# Editing a nanobody against a YwqK family antitoxin

The target was a YwqK family antitoxin from a Saccharothrix toxin-antitoxin system, or possibly one domain of that protein. The site lay mainly across beta strands, with a short helix and a few loops, and it mixed acidic side chains with polar and hydrophobic ones.

Target sequence: MRIDQDDTYVDDTQRVLHEGELFTGELETRDANGDLLELANYYEGVEHGVQEQWYPGGREKVQGISKMGKAVGDWYQWHPNGRLAVHRMFDDNGWPLHVKRWYAEGDLIQDEKLS

The binder was a 117-residue nanobody with three binding loops, CDR1, CDR2 and CDR3. Residue numbers run sequentially along each chain and follow no antibody scheme.

Starting nanobody: QWQLVESGGGLVQAGGSLRLSCTASGFTAYKFRLGWYRQTAGNEREWVAFISSFGDTEYADSVKGRFTISRDNAKNTVYLQMNSLKPEDTAVYYCAAAWGKRPPTSWGQGTPVTVSS

Here is the predicted structure of the unmutated complex.
């Protein structure tokens, strides 16, 4: 099931609901021009599965995977020019392991082991 | 349970600057629009600024060009840089979080700002 964020709400535990039920499916967010900015996968009201964001115009901005509300594995963020901007690595429990960052022209800013 | 905690308010002379901060505790706020409202005695809360989860900003006409909202999702923090302050900016400033285009569902306790002439 794919629905717009404006058709959902959150409860006091910050879980996402649609029509009174905890949401399972794909949640999309669009800008005022109708461009898709985010597609987020949910299971029982929490982020679970592939998470993607785009710049207006369709170039990918963020990609990663969540498991029951936690970032896991490799997460990527790109500059608007398409070059990699951030690479984060997480363990299966969402603990950060490593982060790399780059300037838009490609030079390394940061390369840090976190655990 | 979310809590929003503001800081940075105080007394400042007209023409001066302040930077407000608001930190979310409990859960990450990165999926929410974050923003600032203000309230004077006897009046309704007035919207000041919002920043979307994607970094898009909106401002009330009364603060455009003087205030800048920004966010740092790694720190679960939203900032309001207030420049060229006027006595009419005197208010209690509240941090707010909203899901999508819905009204805010979470509020901070408020931080007072007084701008003296």
């Amino acid at each position: 099931m794919r629905i717009d964020q404006d058709d959902t709400y959150v409860d006091d535990t910050q879980r996402v609901l649609h029509e009174g039920e905890l949401f399972t499916g794909e949640l999309e967010t669009r800008d005022a021009n109708g461009d898709l900015l985010e597609l987020a996968n949910y299971y029982e009201g929490v982020e679970h599965g592939v998470q993607e964001q785009w710049y207006p115009g369709g170039r990918e901005k963020v990609q990663g995977i969540s498991k029951m509300g936690k970032a896991v594995g490799d997460w990527y963020q790109w500059h608007p020019n398409g070059r990699l901007a951030v690479h984060r690595m997480f363990d299966d429990n969402g603990w950060p392991l490593h982060v790399k960052r780059w300037y838009a022209e490609g030079d390394l800013i940061q390369d840090e082991k976190l655990s | 349970q979310w809590q929003l905690v503001e800081s940075g308010g105080g007394l400042v002379q007209a023409g001066g600057s302040l930077r407000l901060s608001c930190t979310a505790s409990g859960f990450t706020a990165y999926k929410f629009r974050l923003g600032w409202y203000r309230q004077t005695a006897g009046n309704e809360r007035e919207w000041v600024a919002f920043i979307s989860s994607f970094g898009d900003t909106e401002y009330a006409d009364s603060v455009k060009g003087r205030f800048t909202i920004s966010r740092d999702n790694a720190k679960n923090t939203v900032y309001l840089q207030m420049n060229s302050l006027k006595p009419e900016d005197t208010a209690v400033y509240y941090c707010a979080a909203a899901w999508g285009k819905r009204p805010p569902t979470s509020w901070g306790q408020g931080t007072p700002v007084t701008v003296s002439s």

All structures and binding outcomes here were predicted by computer, not measured. Each variant was built from, and compared with, the parent sequence, meaning the best design up to that point.

## 1. Position 54 in CDR2

With valine in place of Phe54, the variant ranked about level with the starting design. The phenylalanine had rested against target Thr29, Leu37 and Glu38. Valine kept the first two contacts, and its backbone formed a hydrogen bond to target Lys61. In this pose, a smaller hydrophobic side chain apparently sufficed. The edit was not kept.

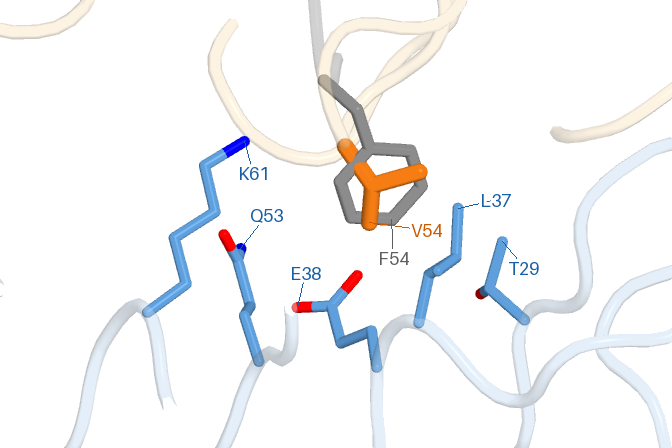
Valine (orange) in place of Phe54 (gray), with target Thr29, Leu37, Glu38, Gln53 and Lys61 in blue. Only one of the repeated predictions is pictured each time, with dashes for its possible hydrogen bonds; a bond that most other predictions lack is treated as absent in the text.

## 2. Position 30 in CDR1

Threonine in place of Tyr30 increased predicted affinity. The tyrosine had hydrogen-bonded to target Glu47, whereas threonine made no lasting contact, so the benefit was probably indirect. Binder Trp2 now leaned on target Asp12, and the backbone of binder Thr28 bonded to target Gln14, although some packing against target Glu47 and Leu27 was lost. The smaller residue may have let CDR1 settle differently. This variant became the parent sequence.

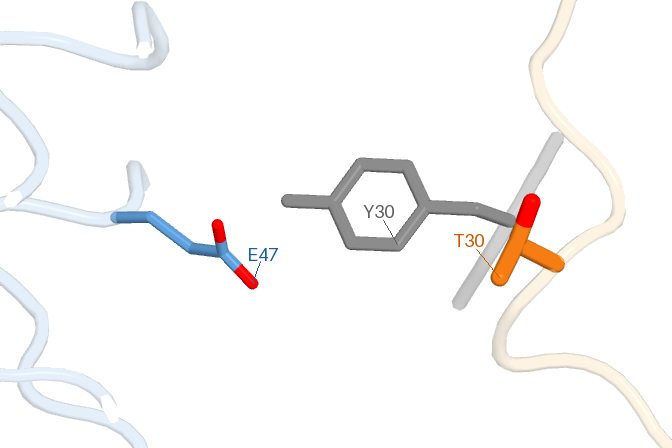
Threonine in place of Tyr30, shown with target Glu47.

## 3. Position 102 in CDR3

Lysine in place of Arg102 left the score essentially unchanged. Both side chains lay against target Tyr9, and lysine added hydrogen bonds to the backbone of target Asp6 and Thr8. One long, positively charged residue seemed to stand in for the other, and the parent sequence kept its arginine.

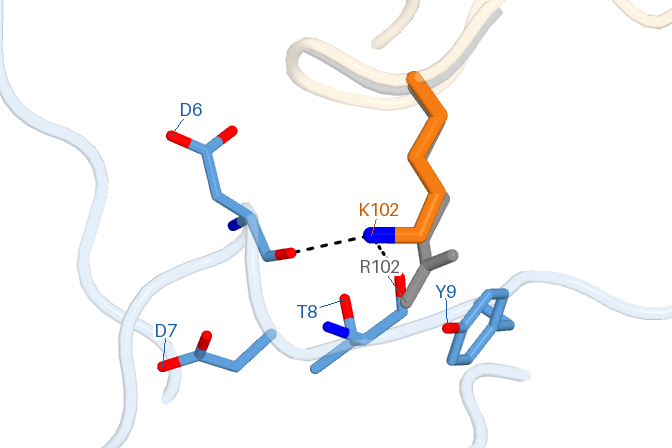
Lysine in place of Arg102, beside target Asp6, Asp7, Thr8 and Tyr9.

## 4. Position 101 in CDR3

The variant with tyrosine in place of Lys101 scored far below the parent sequence and was dropped. The lysine had lain against target Asp6 and hydrogen-bonded to it through the backbone. With tyrosine, the nanobody could not be placed reliably. A flexible, positive side chain probably suited this acidic helix better than a bulky neutral ring.

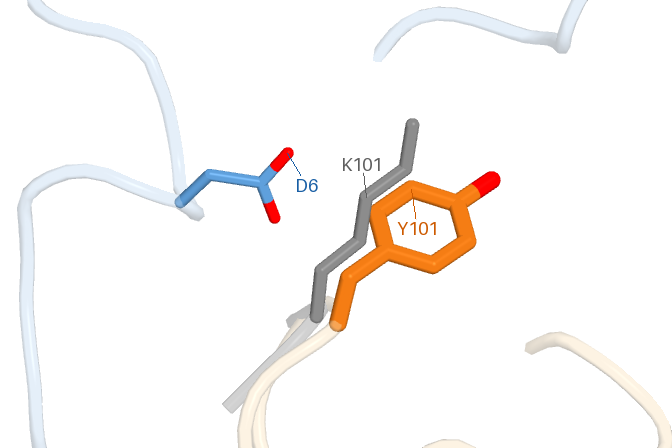
Tyrosine in place of Lys101, overlaid on the parent pose near target Asp6.

## 5. Positions 100, 101 and 102

Aspartate in place of both Gly100 and Lys101, plus tryptophan in place of Arg102, ranked far worse. This CDR3 stretch had run along target Gln5, Asp6 and Tyr9, but the variant gave no trustworthy pose. Repulsion between the new aspartates and the acidic helix was a plausible cause, though the edits could not be separated. None was kept.

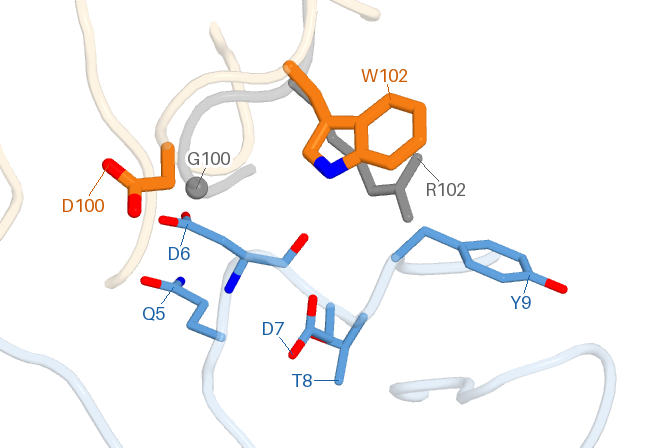
Tryptophan in place of Arg102 and aspartate in place of Gly100, overlaid on the parent pose with target Gln5 through Tyr9.

## 6. Position 29 in CDR1

Predicted affinity decreased sharply with glycine in place of Ala29, and the parent sequence stood. The alanine had no stable contact with the target, yet the variant's placement became uncertain, so the contacts did not explain the result. Glycine gives a backbone extra freedom, which may have unsettled the loop in this particular sequence.

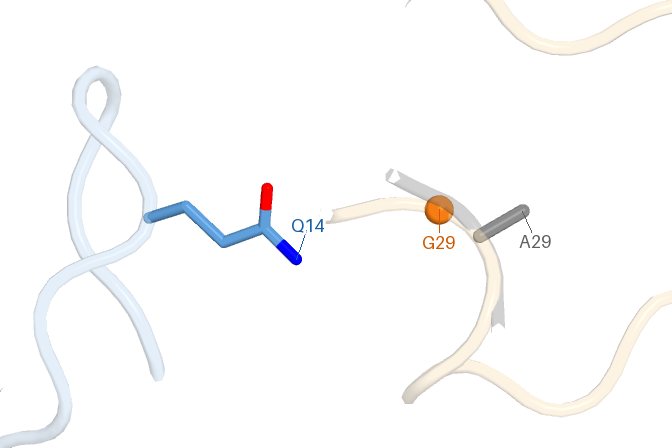
Glycine in place of Ala29, overlaid on the parent pose with target Gln14.

## 7. Positions 28, 32 and 99

This variant combined glutamate in place of Thr28, leucine in place of Phe32 and serine in place of Trp99. It was far inferior by the score and was discarded. Binder Trp99 had covered target Gln5, Tyr9, Val10 and Val16 and hydrogen-bonded to target Thr8. Binder Phe32 had met target Val10 and Gln14, and binder Thr28 had bonded to that same glutamine. No dependable complex emerged, perhaps because two rings had left a hydrophobic patch while a negative charge arrived near an acidic surface.

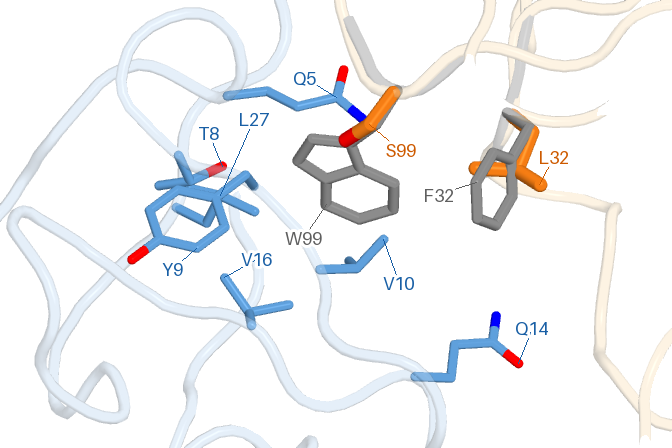
Serine in place of Trp99 and leucine in place of Phe32, overlaid on the parent pose around target Tyr9, Val10, Gln14 and Val16.

## 8. Positions 32, 99 and 101

Methionine in place of Phe32, phenylalanine in place of Trp99 and arginine in place of Lys101 together scored far below the parent sequence, which was retained. The original residues had engaged target Asp6, Thr8, Val10 and their neighbours, while the new set yielded no convincing arrangement. Each edit preserved broad chemical character, so exact shape may have mattered. Phenylalanine also lacks the ring NH that lets tryptophan donate a hydrogen bond.

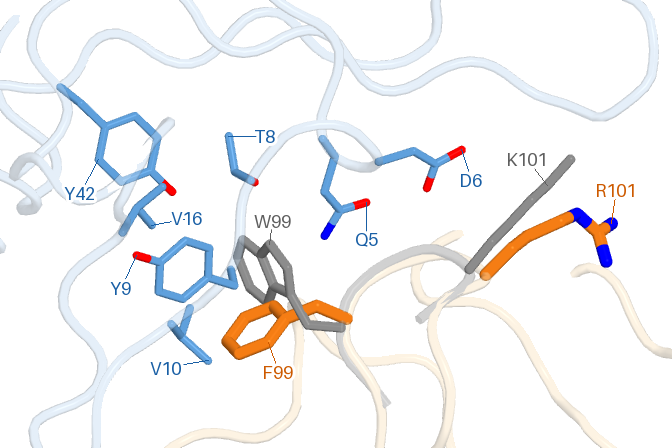
Phenylalanine in place of Trp99 and arginine in place of Lys101, overlaid on the parent pose near target Asp6, Thr8, Val10 and Val16.

## 9. Position 27 in CDR1

Glutamine in place of Phe27 ranked worse and was not adopted. The phenylalanine had only grazed target Gln14, and glutamine similarly grazed target Thr13 and Gln14. The losses came nearby: binder Trp2 let go of target Asp12, and binder Thr28 lost its backbone bond to target Gln14. The ring may have helped position its neighbours.

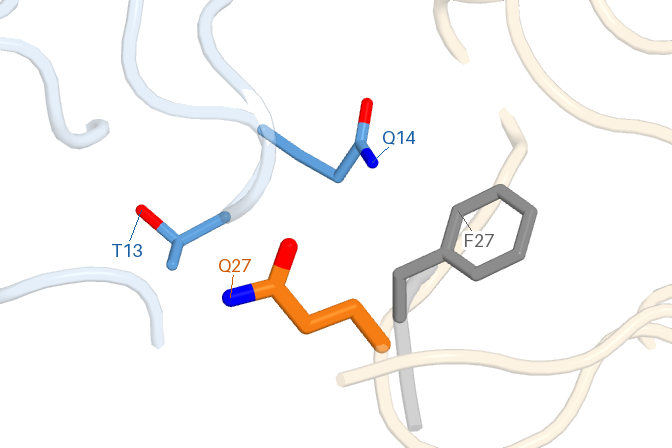
Glutamine in place of Phe27 near target Thr13 and Gln14, with the parent overlaid on the new pose.

## 10. Positions 28, 32 and 54

With leucine in place of Thr28, methionine in place of Phe32 and valine in place of Phe54, predicted affinity decreased. Leucine kept the backbone bond to target Gln14 and took up packing on target Val10 and Gln14, which methionine gave up. Valine retained target Leu37 but exchanged target Thr29, Arg30 and Asp31 for Glu38 and Gln53. Binder Trp2 also lost target Asp12. The new contacts apparently did not repay the old, and the edits were dropped.

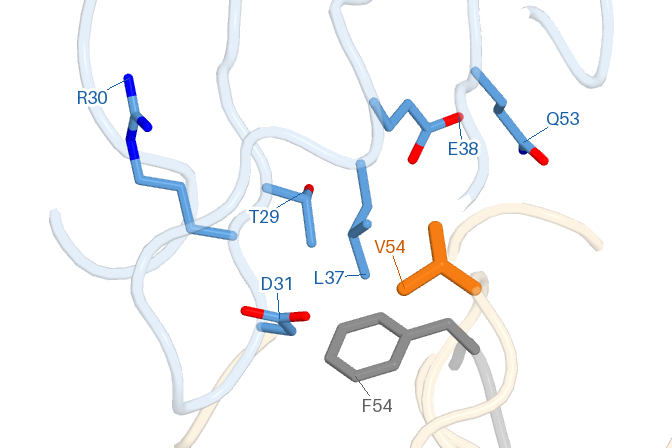
Valine in place of Phe54, among target Thr29, Arg30, Asp31, Leu37, Glu38 and Gln53.

## 11. Position 54 alongside Thr30

Valine in place of Phe54, now alone on the parent sequence carrying Thr30, scored about the same. It held on to target Thr29 and Leu37 while losing target Arg30 and Asp31, and binder Lys31 gained packing against target Glu38. The ring's extra reach seemed to be worth little in this pose. Phenylalanine stayed.

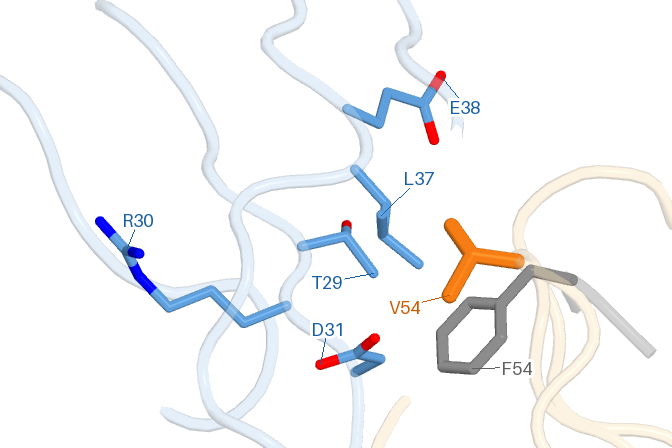
Valine in place of Phe54, with target Thr29, Arg30, Asp31, Leu37 and Glu38.

## 12. Positions 27, 100 and 102

A variant with tryptophan in place of Phe27, leucine in place of Gly100 and histidine in place of Arg102 ranked far worse and was set aside. The first two positions had only brushed the target, while the arginine had lain on target Tyr9. The variant's position was too uncertain to reveal new contacts. Added bulk may have distorted either loop, but no single edit could be blamed.

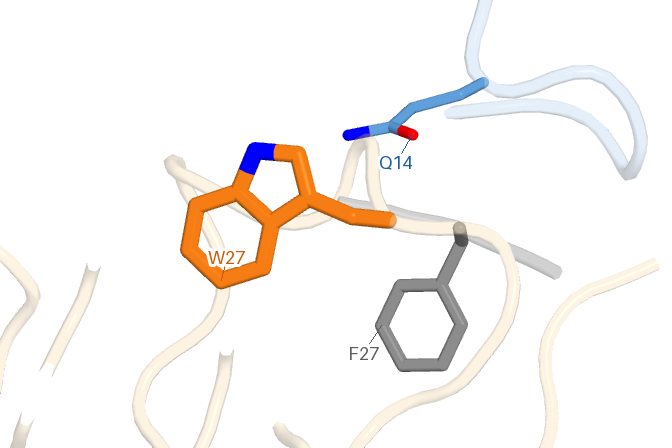
Tryptophan in place of Phe27, overlaid on the parent pose beside target Gln14.

## 13. Positions 32, 58 and 101

Methionine in place of Phe32, aspartate in place of Glu58 and arginine in place of Lys101 gave a variant that was inferior by the score. Arginine formed a salt bridge with target Asp6, and binder position 58 had no consistent contact before or after. Methionine, however, lost target Val10 and scarcely reached target Gln14, while binder Trp2 and Thr28 lost their bonds to target Asp12 and Gln14. Loosening in that region may have outweighed the salt bridge. The parent sequence was unchanged.

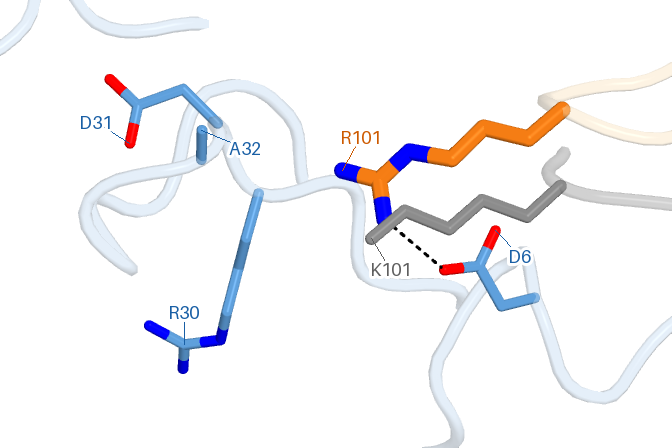
Arginine in place of Lys101, with target Asp6, Arg30, Asp31 and Ala32.

## 14. Positions 29, 53 and 105

Glycine in place of Ala29, tryptophan in place of Ser53 and leucine in place of Thr105 together scored above the parent sequence, and all were carried forward. The old residues had made almost no contact. The tryptophan now spread across target Ala71, Trp75, Arg88 and Phe90, a largely hydrophobic surface suited to a broad ring. The glycine formed a backbone-to-backbone hydrogen bond with target Gly69, and the leucine lightly touched target Val10.

Their neighbours changed too. CDR1 gained hydrogen bonds to target Gln14 and Glu47, and binder Phe54 left target Thr29 and Leu37 for a patch around target Val62 and Trp75. Because the glycine edit alone had ranked far worse, its effect seemed to depend on the accompanying edits. None of the three could be credited separately.

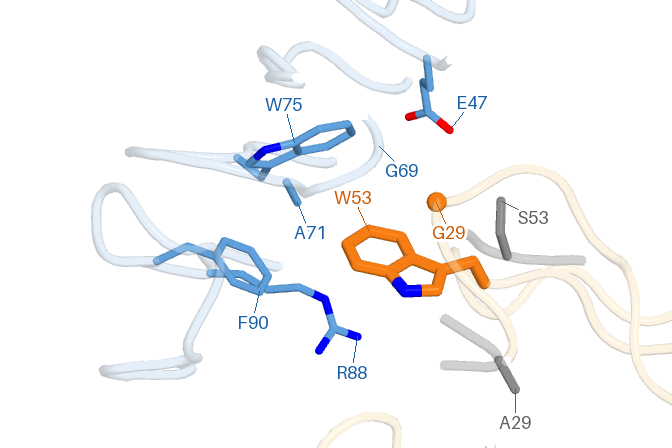
Tryptophan in place of Ser53 and glycine in place of Ala29 near target Gly69, Ala71, Trp75, Arg88 and Phe90, with the parent overlaid on the new pose.

## 15. Position 27 revisited

Serine in place of Phe27 decreased predicted affinity and was not kept. A glancing contact with target Gln14 gave way to equally faint ones with target Gly69 and Lys70. Binder Gly26 and Thr28 lost their backbone bonds to target Gln14, and binder Trp2 came off target Asp12. As with glutamine, the pattern suggested that the ring supported the surrounding structure.

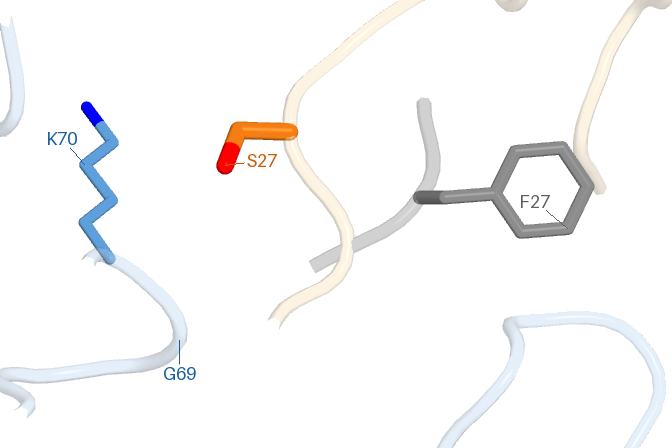
Serine in place of Phe27 near target Gly69 and Lys70, with the parent overlaid on the new pose.

## 16. Positions 26, 27 and 30

Leucine in place of Gly26, methionine in place of Phe27 and arginine in place of Thr30 ranked far worse and were discarded. Leucine lost the glycine's backbone bond to target Gln14, which methionine only skimmed. Threonine had fitted against target Glu47 and Trp75; arginine instead made a salt bridge to that glutamate and bonded to the backbone of target Gln14 and Gly45. The pose shifted, and binder Gly29 lost target Gly69. The new charge pair apparently could not offset the rearrangement.

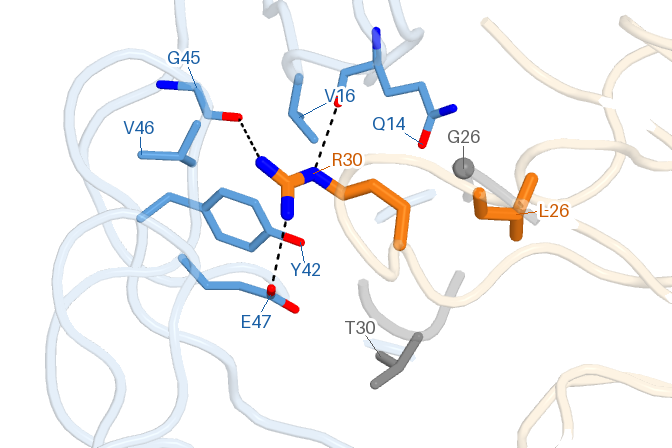
Arginine in place of Thr30 and leucine in place of Gly26 near target Gln14, Gly45 and Glu47, with the parent overlaid on the new pose.

## 17. Positions 27, 31 and 102

With leucine in place of both Phe27 and Arg102, and histidine in place of Lys31, the variant scored below the parent sequence and did not replace it. The lysine had formed salt bridges with target Glu38 and Glu47. Histidine, usually neutral, offered hydrogen bonds to them and to target Tyr42. Binder Leu102 lost the bond to target Thr8 and most contact with target Tyr9, while binder position 27 stayed marginal. Removing two positive charges from an interface with an acidic target probably contributed.

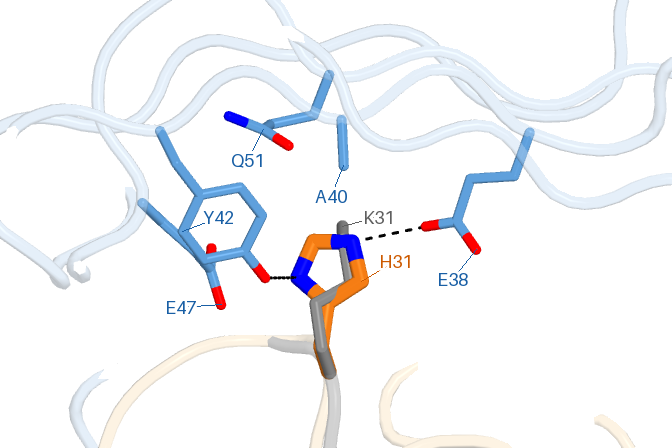
Histidine in place of Lys31, among target Glu38, Ala40, Tyr42, Glu47 and Gln51.

## 18. Position 54 alongside Trp53

Valine in place of Phe54, on the parent sequence carrying Trp53, was far inferior by the score and was rejected. Here the phenylalanine had nestled among target Gln53, Val62, Trp75 and Gln77. Valine instead sat by target Leu37 and bonded through its backbone to target Lys61, while CDR1 lost backbone bonds to target Gly69 and Glu47. An edit that had twice been neutral was now costly, probably because the ring had acquired a patch that valine could not fill.

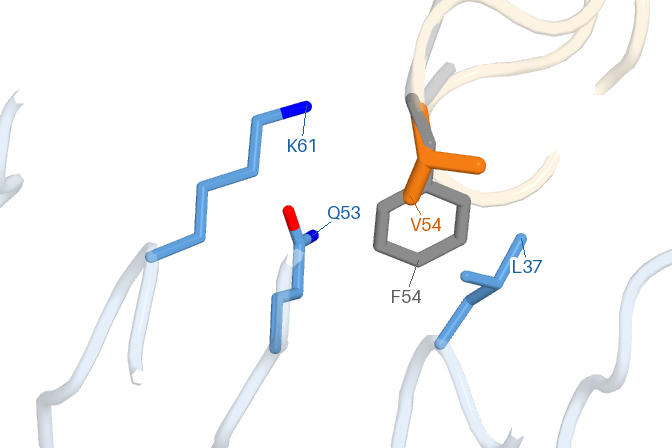
Valine in place of Phe54 near target Leu37, Gln53 and Lys61, with the parent overlaid on the new pose.

## 19. Positions 28, 30 and 99

Isoleucine in place of Thr28, with phenylalanine in place of both Thr30 and Trp99, greatly decreased predicted affinity. Isoleucine lost the hydrogen bonds to target Gln14. Binder Phe99 still covered target Gln5, Val10 and Val16, but no longer reached target Leu27 and Tyr42 or bonded to target Thr8. Binder Phe30 added packing on target Gln51 and Ala71 but gave up the side-chain bond to target Glu47. Extra packing seemed a poor trade for these losses, and the edits were not kept.

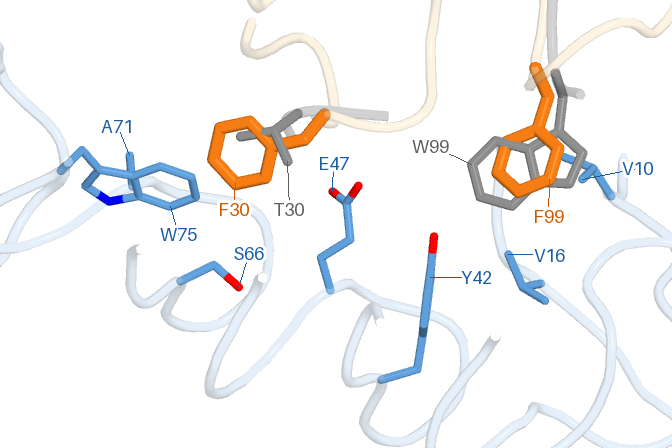
Phenylalanine in place of both Trp99 and Thr30, with target Val10, Val16, Tyr42, Glu47, Ala71 and Trp75.

## What this target wanted from a binder

The best design was variant 14, carrying glycine in place of Ala29, threonine in place of Tyr30, tryptophan in place of Ser53 and leucine in place of Thr105. It ranked far better than the start, and its interface was predicted with moderate confidence.

Final nanobody: QWQLVESGGGLVQAGGSLRLSCTASGFTGTKFRLGWYRQTAGNEREWVAFISWFGDTEYADSVKGRFTISRDNAKNTVYLQMNSLKPEDTAVYYCAAAWGKRPPLSWGQGTPVTVSS

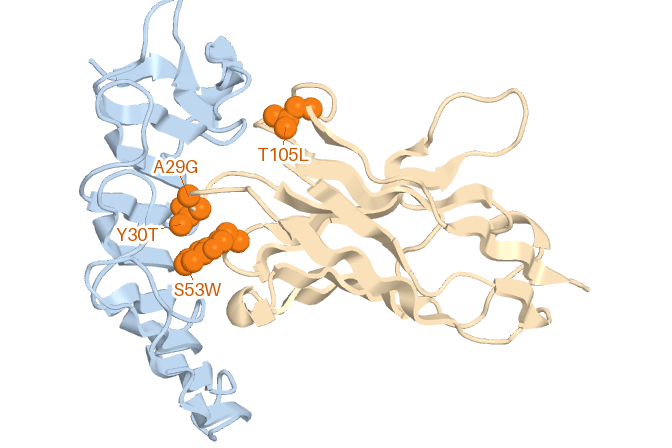
The whole final complex, with the target pale blue, the binder pale orange and side chains that differ from the start as orange spheres.

The predictions favored large aromatic side chains on two patches. Binder Trp99, Phe32 and Trp2 gathered around target Val10, while binder Trp53 and Phe54 shared the surface around target Trp75. Of these, only Phe54 was edited alone, but every variant that altered Trp99 or Phe32 ranked worse.

They also favored positive charge facing the target's acids, with binder Lys31 at target Glu38 and Glu47, and binder Lys101 at target Asp6. Either arginine or lysine served at binder position 102. In CDR1, the preferred residues were mostly small: Gly26, Thr28, Gly29 and Thr30 supplied hydrogen bonds to target Gln14, Gly69 and Glu47, with binder Phe27 as a likely support.

The predictions argued against shrinking the aromatic anchors, replacing binder Phe27, crowding the small CDR1 positions, or bringing acidic residues toward the target's acidic helix, though much of that evidence came from combined edits. Context mattered as well: binder Gly29 was favored only in the company of Trp53 and Leu105, and in that same setting Phe54 could no longer be traded for valine.